The target is a PI3K/PI4K catalytic domain-containing protein from Chloroflexota.

Target sequence: MSVEQKSENVIDPPGLIAKQILESAEIISGGQLLLGSNSTFLVNLDADDGKIMRAIYKPKIGEKPLHDYPTQTLYRREYATYLMSRFLGWPNIPITVVREGPLGVGTLQSFINFDPNKNYFTLREKRLEELVVVALFDLVVNNGDRKGGHFLEDITGKIWSIDHGLTFHKDFKLRTVMFEYCGSSFPKELIDDIKNLAIQLESKDTQHKILADQISDVEIDALISRLLFIIENPEHPVLDPYIDVPWPLV

Starting nanobody, numbered sequentially along the chain: QVQLAESGGGLVQAGGSLRLSCAASGRISDFWVMGWFRQAPGKERDFVAGILQSDGKTYYADSVKGRFTITRDNYKNTLYLQMDSLKPEDTAVYYCKGIGDFENLGIKGGVWGQGTLVTVSS

A model of the two together, with the target as the first chain:
């Protein structure tokens, strides 16, 4: 069997090319990646000339209903969260699109070759300063489920943030394992990025219009209010370790 | 390359039932996923139902949940769609699709059938 030949046929193209392949390429094979409460699949995309690009497919119809969120919206929230990372320039989130797949509409996200022995709890030991962008980002998007396994380190040492389905609730929902940042001030340059985004969203610019396709007007208003609050209070909130933590932790 | 052929379409009155079949020219156990899609006149093709070959888990669009049942017969290499309590809005050309498992090199790309017309009269 030519396992090495199959690995050599797997490509990791530059961002624009990767986005084009994610949006339009044929899904030519796939299978179950991990068992869990939501349907999550690894798929191969036809990148032409015998090359493939790997991606994670999460269909809308595979979402588990949650009482706090409208049904079958988590894929839109995942995509909106990716868009926010592009608007701010941080954190690293794998390229994500919404498209049709073999089980209907869902998200398709670039597959990251990652070290399975790394998660937040191992990364924080030496890379805590790098992870502050994720802690602030979770506050911005109101992430209700920041588990230790929602961090990937790829083969180059780059850290990726993943699994952002529980986001953009109008009411405060932050639940995180990242307690090291509680009470700490955020770097000024990150707050400056938030200021710039708030200006763009309040002016009803292109970024506002793009988000309005994914989340409700009420949720966008709440997002703007969160940005303004963070600008005025540029420190991580103090959290209750019995309430504001996800379960399970990893 | 495995080929898929749908049959069982036709005219039925609202409230009625039909069973669609999708016969494969090869082993359907070699697919990762098989499913049914439908295309109403002037509409885009929509997902109806799917089945994972590894464990038989099924998925249904909200519009058909509770009325349609997807099943498979790996010995006959046939996928089925039992359609009960049919409504005029179910009128469409129904397509069968299969996508190979990434560990199975015998099936490459998505495979579509030619379609079978279902018309539901009021």
């Amino acid at each position: 069997m030519s396992v090495e030949q199959k690995s050599e046929n797997v490509i990791d193209p530059p961002g624009l090319i990767a986005k084009q392949i994610l949006e339009s390429a044929e899904i030519i094979s796939g299978g179950q990646l991990l068992l869990g409460s939501n349907s999550t699949f690894l798929v191969n995309l036809d990148a032409d000339d015998g090359k493939i690009m790997r991606a994670i497919y999460k269909p809308k119809i595979g979402e588990k209903p949650l009482h706090d969120y409208p049904t079958q919206t988590l894929y839109r929230r995942e995509y909106a969260t990716y868009l926010m990372s592009r608007f701010l320039g941080w954190p690293n989130i794998p390229i994500t699109v919404v498209r049709e797949g073999p089980l209907g509409v869902g998200t398709l996200q670039s597959f990251i070759n990652f070290d399975p022995n790394k998660n937040y709890f191992t990364l924080r030991e030496k890379r805590l300063e790098e992870l502050v962008v994720v802690a602030l980002f979770d506050l911005v998007v109101n992430n209700g489920d920041r588990k230790g396994g929602h961090f990937l380190e790829d083969i180059t040492g780059k850290i990726w943030s993943i699994d952002h389905g529980l986001t953009f609730h109008k009411d405060f929902k932050l639940r995180t394992v990242m307690f090291e940042y509680c009470g700490s001030s955020f770097p000024k340059e990150l707050i400056d990025d938030i200021k710039n985004l708030a200006i763009q969203l309040e002016s009803k610019d292109t970024q506002h219009k793009i988000l309005a396709d994914q989340i409700s007007d009420v949720e966008i208003d709440a997002l703007i209010s969160r940005l303004l609050f963070i600008i005025e209070n540029p420190e991580h909130p103090v959290l209750d370790p019995y309430i504001d933590v996800p379960w399970p932790l990893v | 390359q495995v080929q898929l052929a749908e049959s069982g379409g036709g005219l039925v009155q609202a409230g009625g039932s039909l069973r669609l079949s999708c016969a494969a020219s090869g082993r359907i156990s070699d697919f990762w996923v098989m499913g049914w899609f439908r295309q109403a006149p002037g509409k885009e093709r929509d997902f109806v139902a799917g089945i994972l070959q590894s464990d038989g888990k099924t998925y249904y669009a909200d519009s058909v949940k509770g009325r349609f049942t997807i099943t498979r017969d790996n010995y006959k290499n046939t996928l089925y769609l039992q359609m009960d309590s049919l409504k005029p809005e179910d009128t469409a050309v129904y397509y069968c699709k299969g996508i190979g498992d990434f560990e199975n090199l015998g099936i490459k790309g998505g495979v579509w059938g030619q379609g079978t017309l279902v018309t539901v009269s009021s």

All structures and outcomes here are computed by a structural model and await experimental testing.

The first design, Trp32Phe in the binder's CDR1, is predicted to impair binding. The indole lies across target Ser29, Gly30, Gly31, Phe41, Val43 and Pro102. The smaller ring reaches Gln32 but gives up Ser29, Val43 and Pro102, so it probably covers too little of this patch. Binder Gly109 also loses its backbone hydrogen bond to target Ile28.

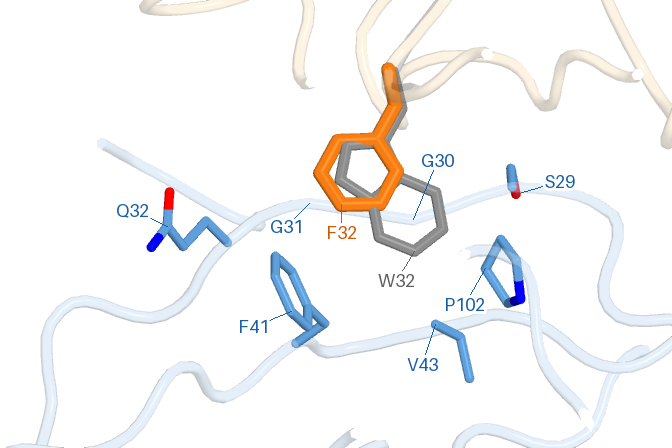
Trp32Phe beside target Ser29 to Gln32, Phe41, Val43 and Pro102, with the old side chain gray, the new one orange and target residues blue. Dashes in these pictures mark polar contacts in a single prediction; only those that persist from model to model count as bonds in the text.

Pairing Gly50Asn in CDR2 with Gly100Arg in CDR3 is predicted to impair binding. Gly50 only grazes target Leu103, whereas Asn50 hydrogen-bonds to the Pro102 backbone, and Arg100 keeps the main-chain bond to Gly30. However, the nanobody shifts. Despite new contacts elsewhere, its Val33 leaves target Leu103 and its Phe37 and Phe47 leave Pro102, which may outweigh the gains. Either substitution could be responsible.

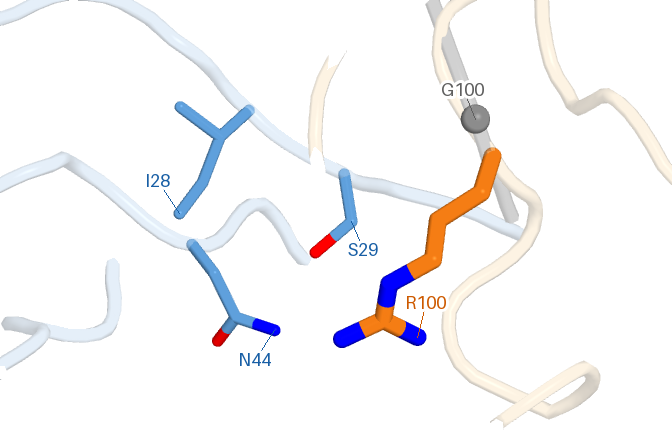
Gly100Arg with target Ile28, Ser29 and Asn44.

Trp32Thr together with Phe102Ala is predicted to impair binding severely, and the model cannot place the nanobody reliably. Both original rings cover target Ser29 to Gly31, with binder Phe102 also reaching Leu42. Removing them together probably strips away too much buried surface.

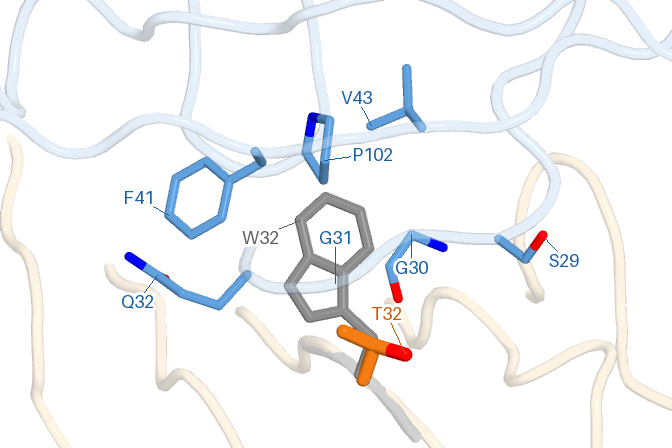
Trp32Thr laid onto the parent's pose, with target Ser29 to Gln32, Phe41, Val43 and Pro102.

Predicted binding is also impaired by Phe102Tyr in CDR3. Tyrosine keeps the backbone bond to target Gly30 and the contacts with Gly30, Gly31 and Leu42, but loses Ser29. Its hydroxyl finds no steady partner, so the added polarity may be a cost with no return.

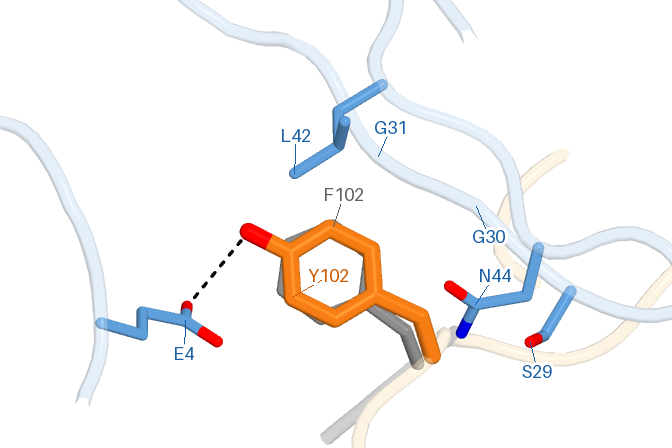
Phe102Tyr with target Glu4, Ser29 to Gly31, Leu42 and Asn44.

Combining Gly100Pro and Gly110Ser in CDR3 leaves predicted binding about the same. Pro100 retains the backbone bond to target Gly30 and adds contact with Ser29, while Ser110 hydrogen-bonds to Glu26, as the glycine backbone does. Binder Gly109 loses its bond to target Ile28, so gains and losses may cancel.

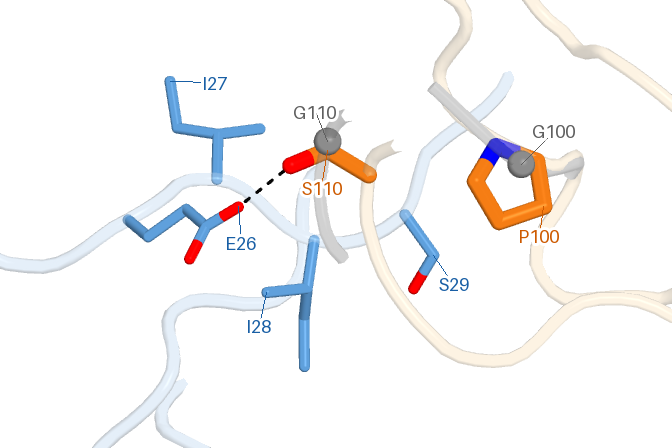
Gly100Pro and Gly110Ser with target Glu26 to Ser29.

A design with Gln53Met in CDR2 and Gly110Ala in CDR3 is predicted to improve binding. Neither glutamine nor methionine at 53 touches the target consistently. Ala110 keeps the backbone bond to target Glu26 and now also rests against that residue. Its methyl group is a plausible source of the gain, though the two substitutions are not tested separately. Both enter the parent sequence.

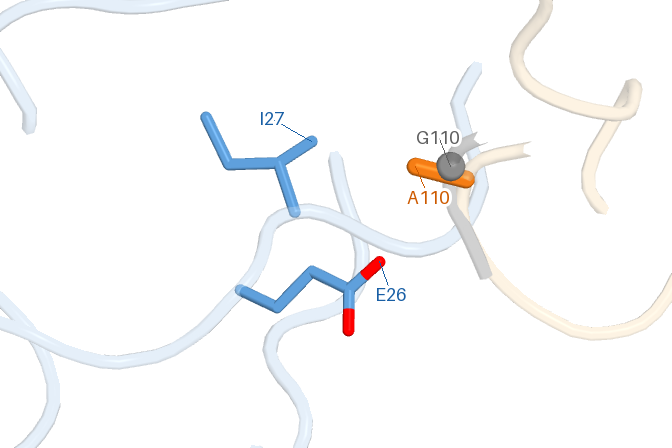
Gly110Ala with target Glu26 and Ile27.

Leu105Thr in CDR3 makes little difference to predicted binding. Neither side chain has a lasting contact with the target, which fits a position that tolerates a smaller, more polar residue. The parent sequence keeps leucine.

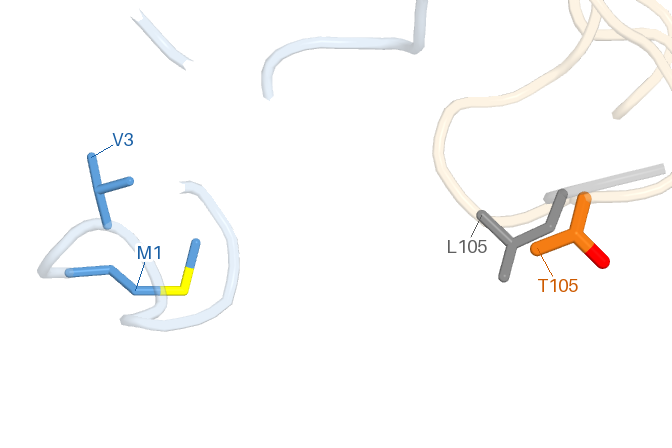
Leu105Thr with target Met1 and Val3.

With Tyr59Trp in CDR2, the model predicts greatly impaired binding. Tyrosine hydrogen-bonds to target Ser39 while lying against Ile61, Gly62 and Leu103. Tryptophan keeps Ile61 and Leu103 but loses both the bond and Gly62. This site appears to need a well-placed hydroxyl more than a larger ring.

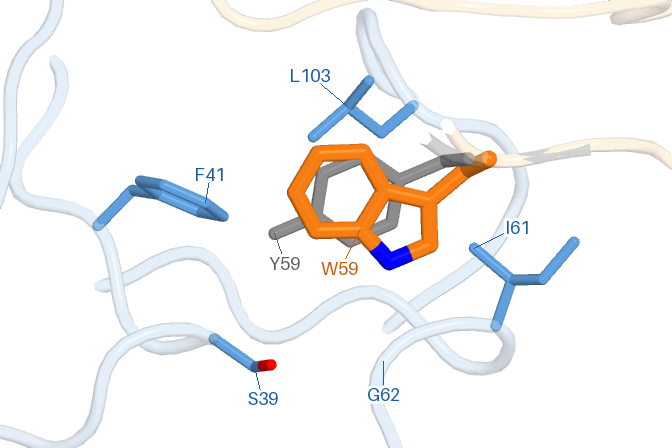
Tyr59Trp with target Ser39, Phe41, Ile61, Gly62 and Leu103.

Leu52Phe with Tyr59Leu, both in CDR2, is predicted to impair binding sharply, leaving no trustworthy model of the complex. In the parent, Leu52 sits against target Phe41, where a ring might be crowded. Leucine at 59 cannot make the hydrogen bond to target Ser39, in keeping with the tryptophan result, but the blame cannot be assigned to one substitution.

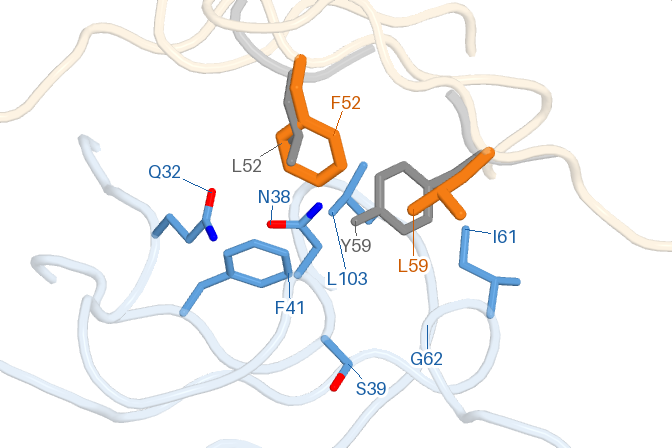
Leu52Phe and Tyr59Leu with target Gln32, Asn38, Ser39, Phe41, Ile61, Gly62 and Leu103.

Back in CDR1, Trp32Leu is predicted to impair binding. Of the patch under the indole, leucine reaches only target Gly30 and Gly31. New hydrogen bonds, from the binder's Gly100 backbone to target Ile28 and from binder Trp112 to target Glu26, do not compensate. As with phenylalanine, hydrophobicity without the breadth of tryptophan seems insufficient.

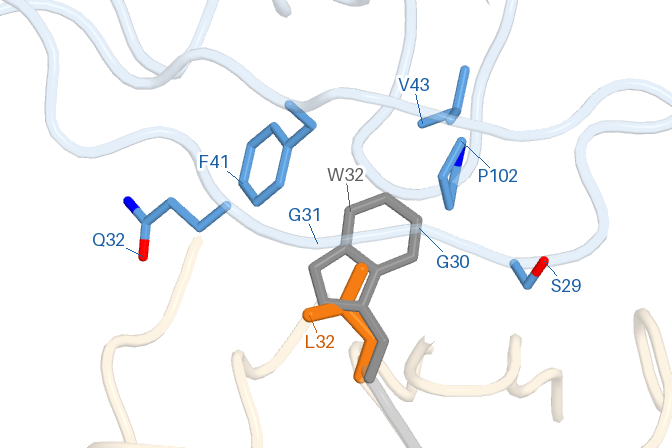
Trp32Leu with target Ser29 to Gln32, Phe41, Val43 and Pro102.

Asp101Asn in CDR3 is predicted to improve binding and joins the parent sequence. Both residues merely brush target Ser29 and Gly30, so the contacts do not explain the gain. Removing a negative charge at the edge of the interface may help, or the amide may suit the loop's conformation.

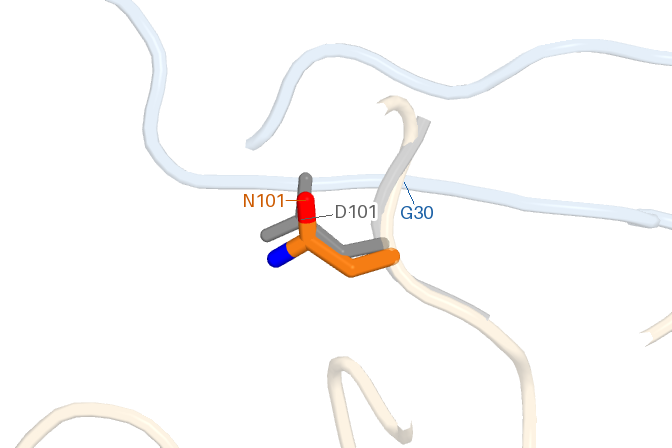
Asp101Asn with target Gly30.

On its own, Gly100Pro has essentially no effect on predicted binding. The backbone bond to target Gly30 survives, presumably through the carbonyl, since proline has no amide hydrogen. Binder Ala110 loses its backbone bond to target Glu26. Proline is again tolerated without benefit, and the parent sequence keeps glycine.

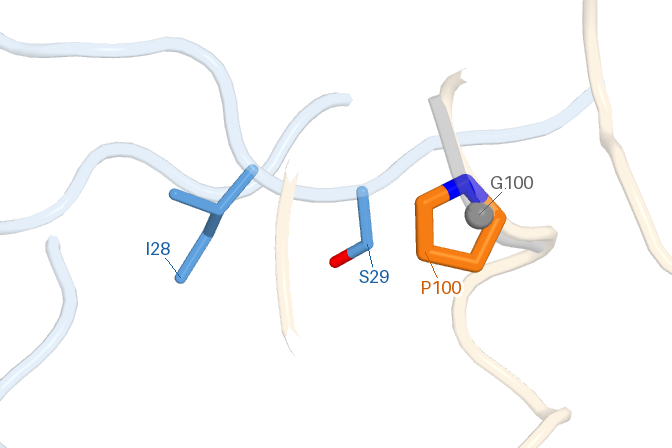
Gly100Pro with target Ile28 and Ser29.

Trimming a methyl group in CDR3 with Ile99Val is predicted to improve binding. Isoleucine touches target Ser29 and Pro102, while valine keeps these and adds Ile27 and Ile28. The backbone bond between binder Gly109 and target Ile28 also returns. The shorter side chain probably lets the loop settle closer to the target strand, and Val99 is carried forward.

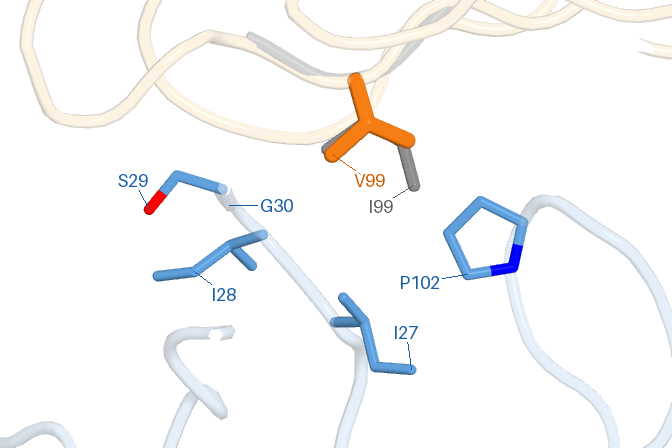
Ile99Val with target Ile27 to Gly30 and Pro102.

Val99Gly, at the same position, is predicted to impair binding drastically. The contacts of valine dwindle to a glancing touch on target Ile28. Binder Ile107 now meets Ile28, but the backbone bonds from binder Gly100 to target Gly30 and from Gly109 to Ile28 disappear, and binder Phe102 leaves Gly31. A compact branched side chain appears both to fill this space and to hold CDR3 in register.

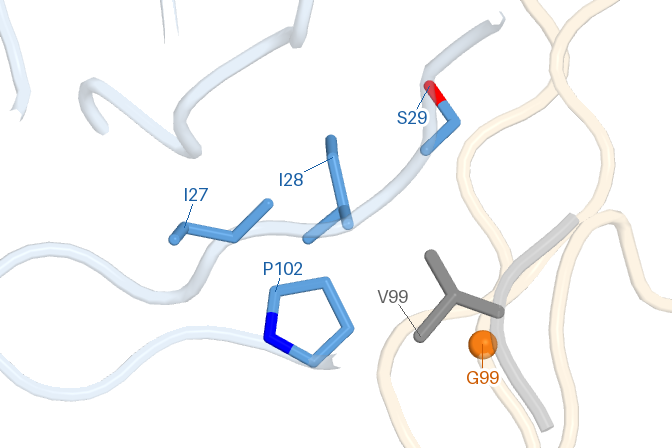
Val99Gly with target Ile27 to Ser29 and Pro102.

The best design carries Gln53Met, Ile99Val, Asp101Asn and Gly110Ala. It has a confidently modelled interface and is predicted to bind far better than the starting nanobody.

Final sequence: QVQLAESGGGLVQAGGSLRLSCAASGRISDFWVMGWFRQAPGKERDFVAGILMSDGKTYYADSVKGRFTITRDNYKNTLYLQMDSLKPEDTAVYYCKGVGNFENLGIKGAVWGQGTLVTVSS

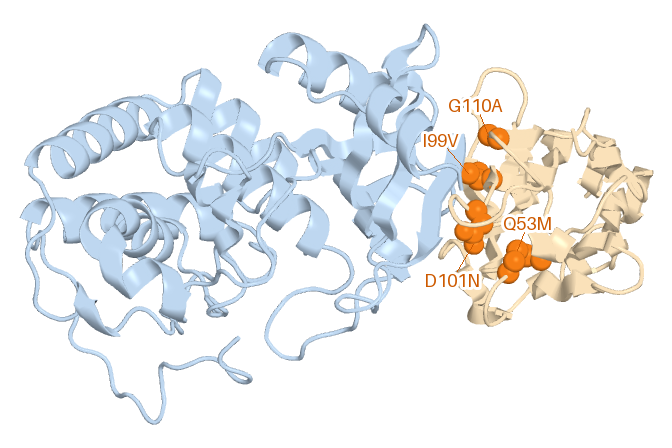
The final complex, with the target pale blue, the binder pale orange and the side chains that differ from the start as orange spheres.

The predictions favor a binder that covers the target's Ser29 to Gly31 stretch with broad rings, tryptophan at binder position 32 and phenylalanine at 102, and pairs with the same strand through the backbones of Gly100, Phe102 and Gly109. Valine is the best fit tried at 99, against target Ile27 to Ser29 and Pro102. Tyrosine is preferred at 59, where it bonds to target Ser39 and lies on Ile61, Gly62 and Leu103. Binder Val33, Phe37 and Phe47 supply a hydrophobic bed for the target's Pro102 to Gly104 loop, and Leu52 meets target Phe41, although none of these is tested alone. At the margins, the model favors asparagine over aspartate at 101, and alanine at 110 when accompanied by Met53.

The changes to avoid, on these predictions, are shrinking residue 32, adding a hydroxyl at 102, replacing Tyr59, removing the side chain at 99, and enlarging Gly50 and Gly100 together to asparagine and arginine.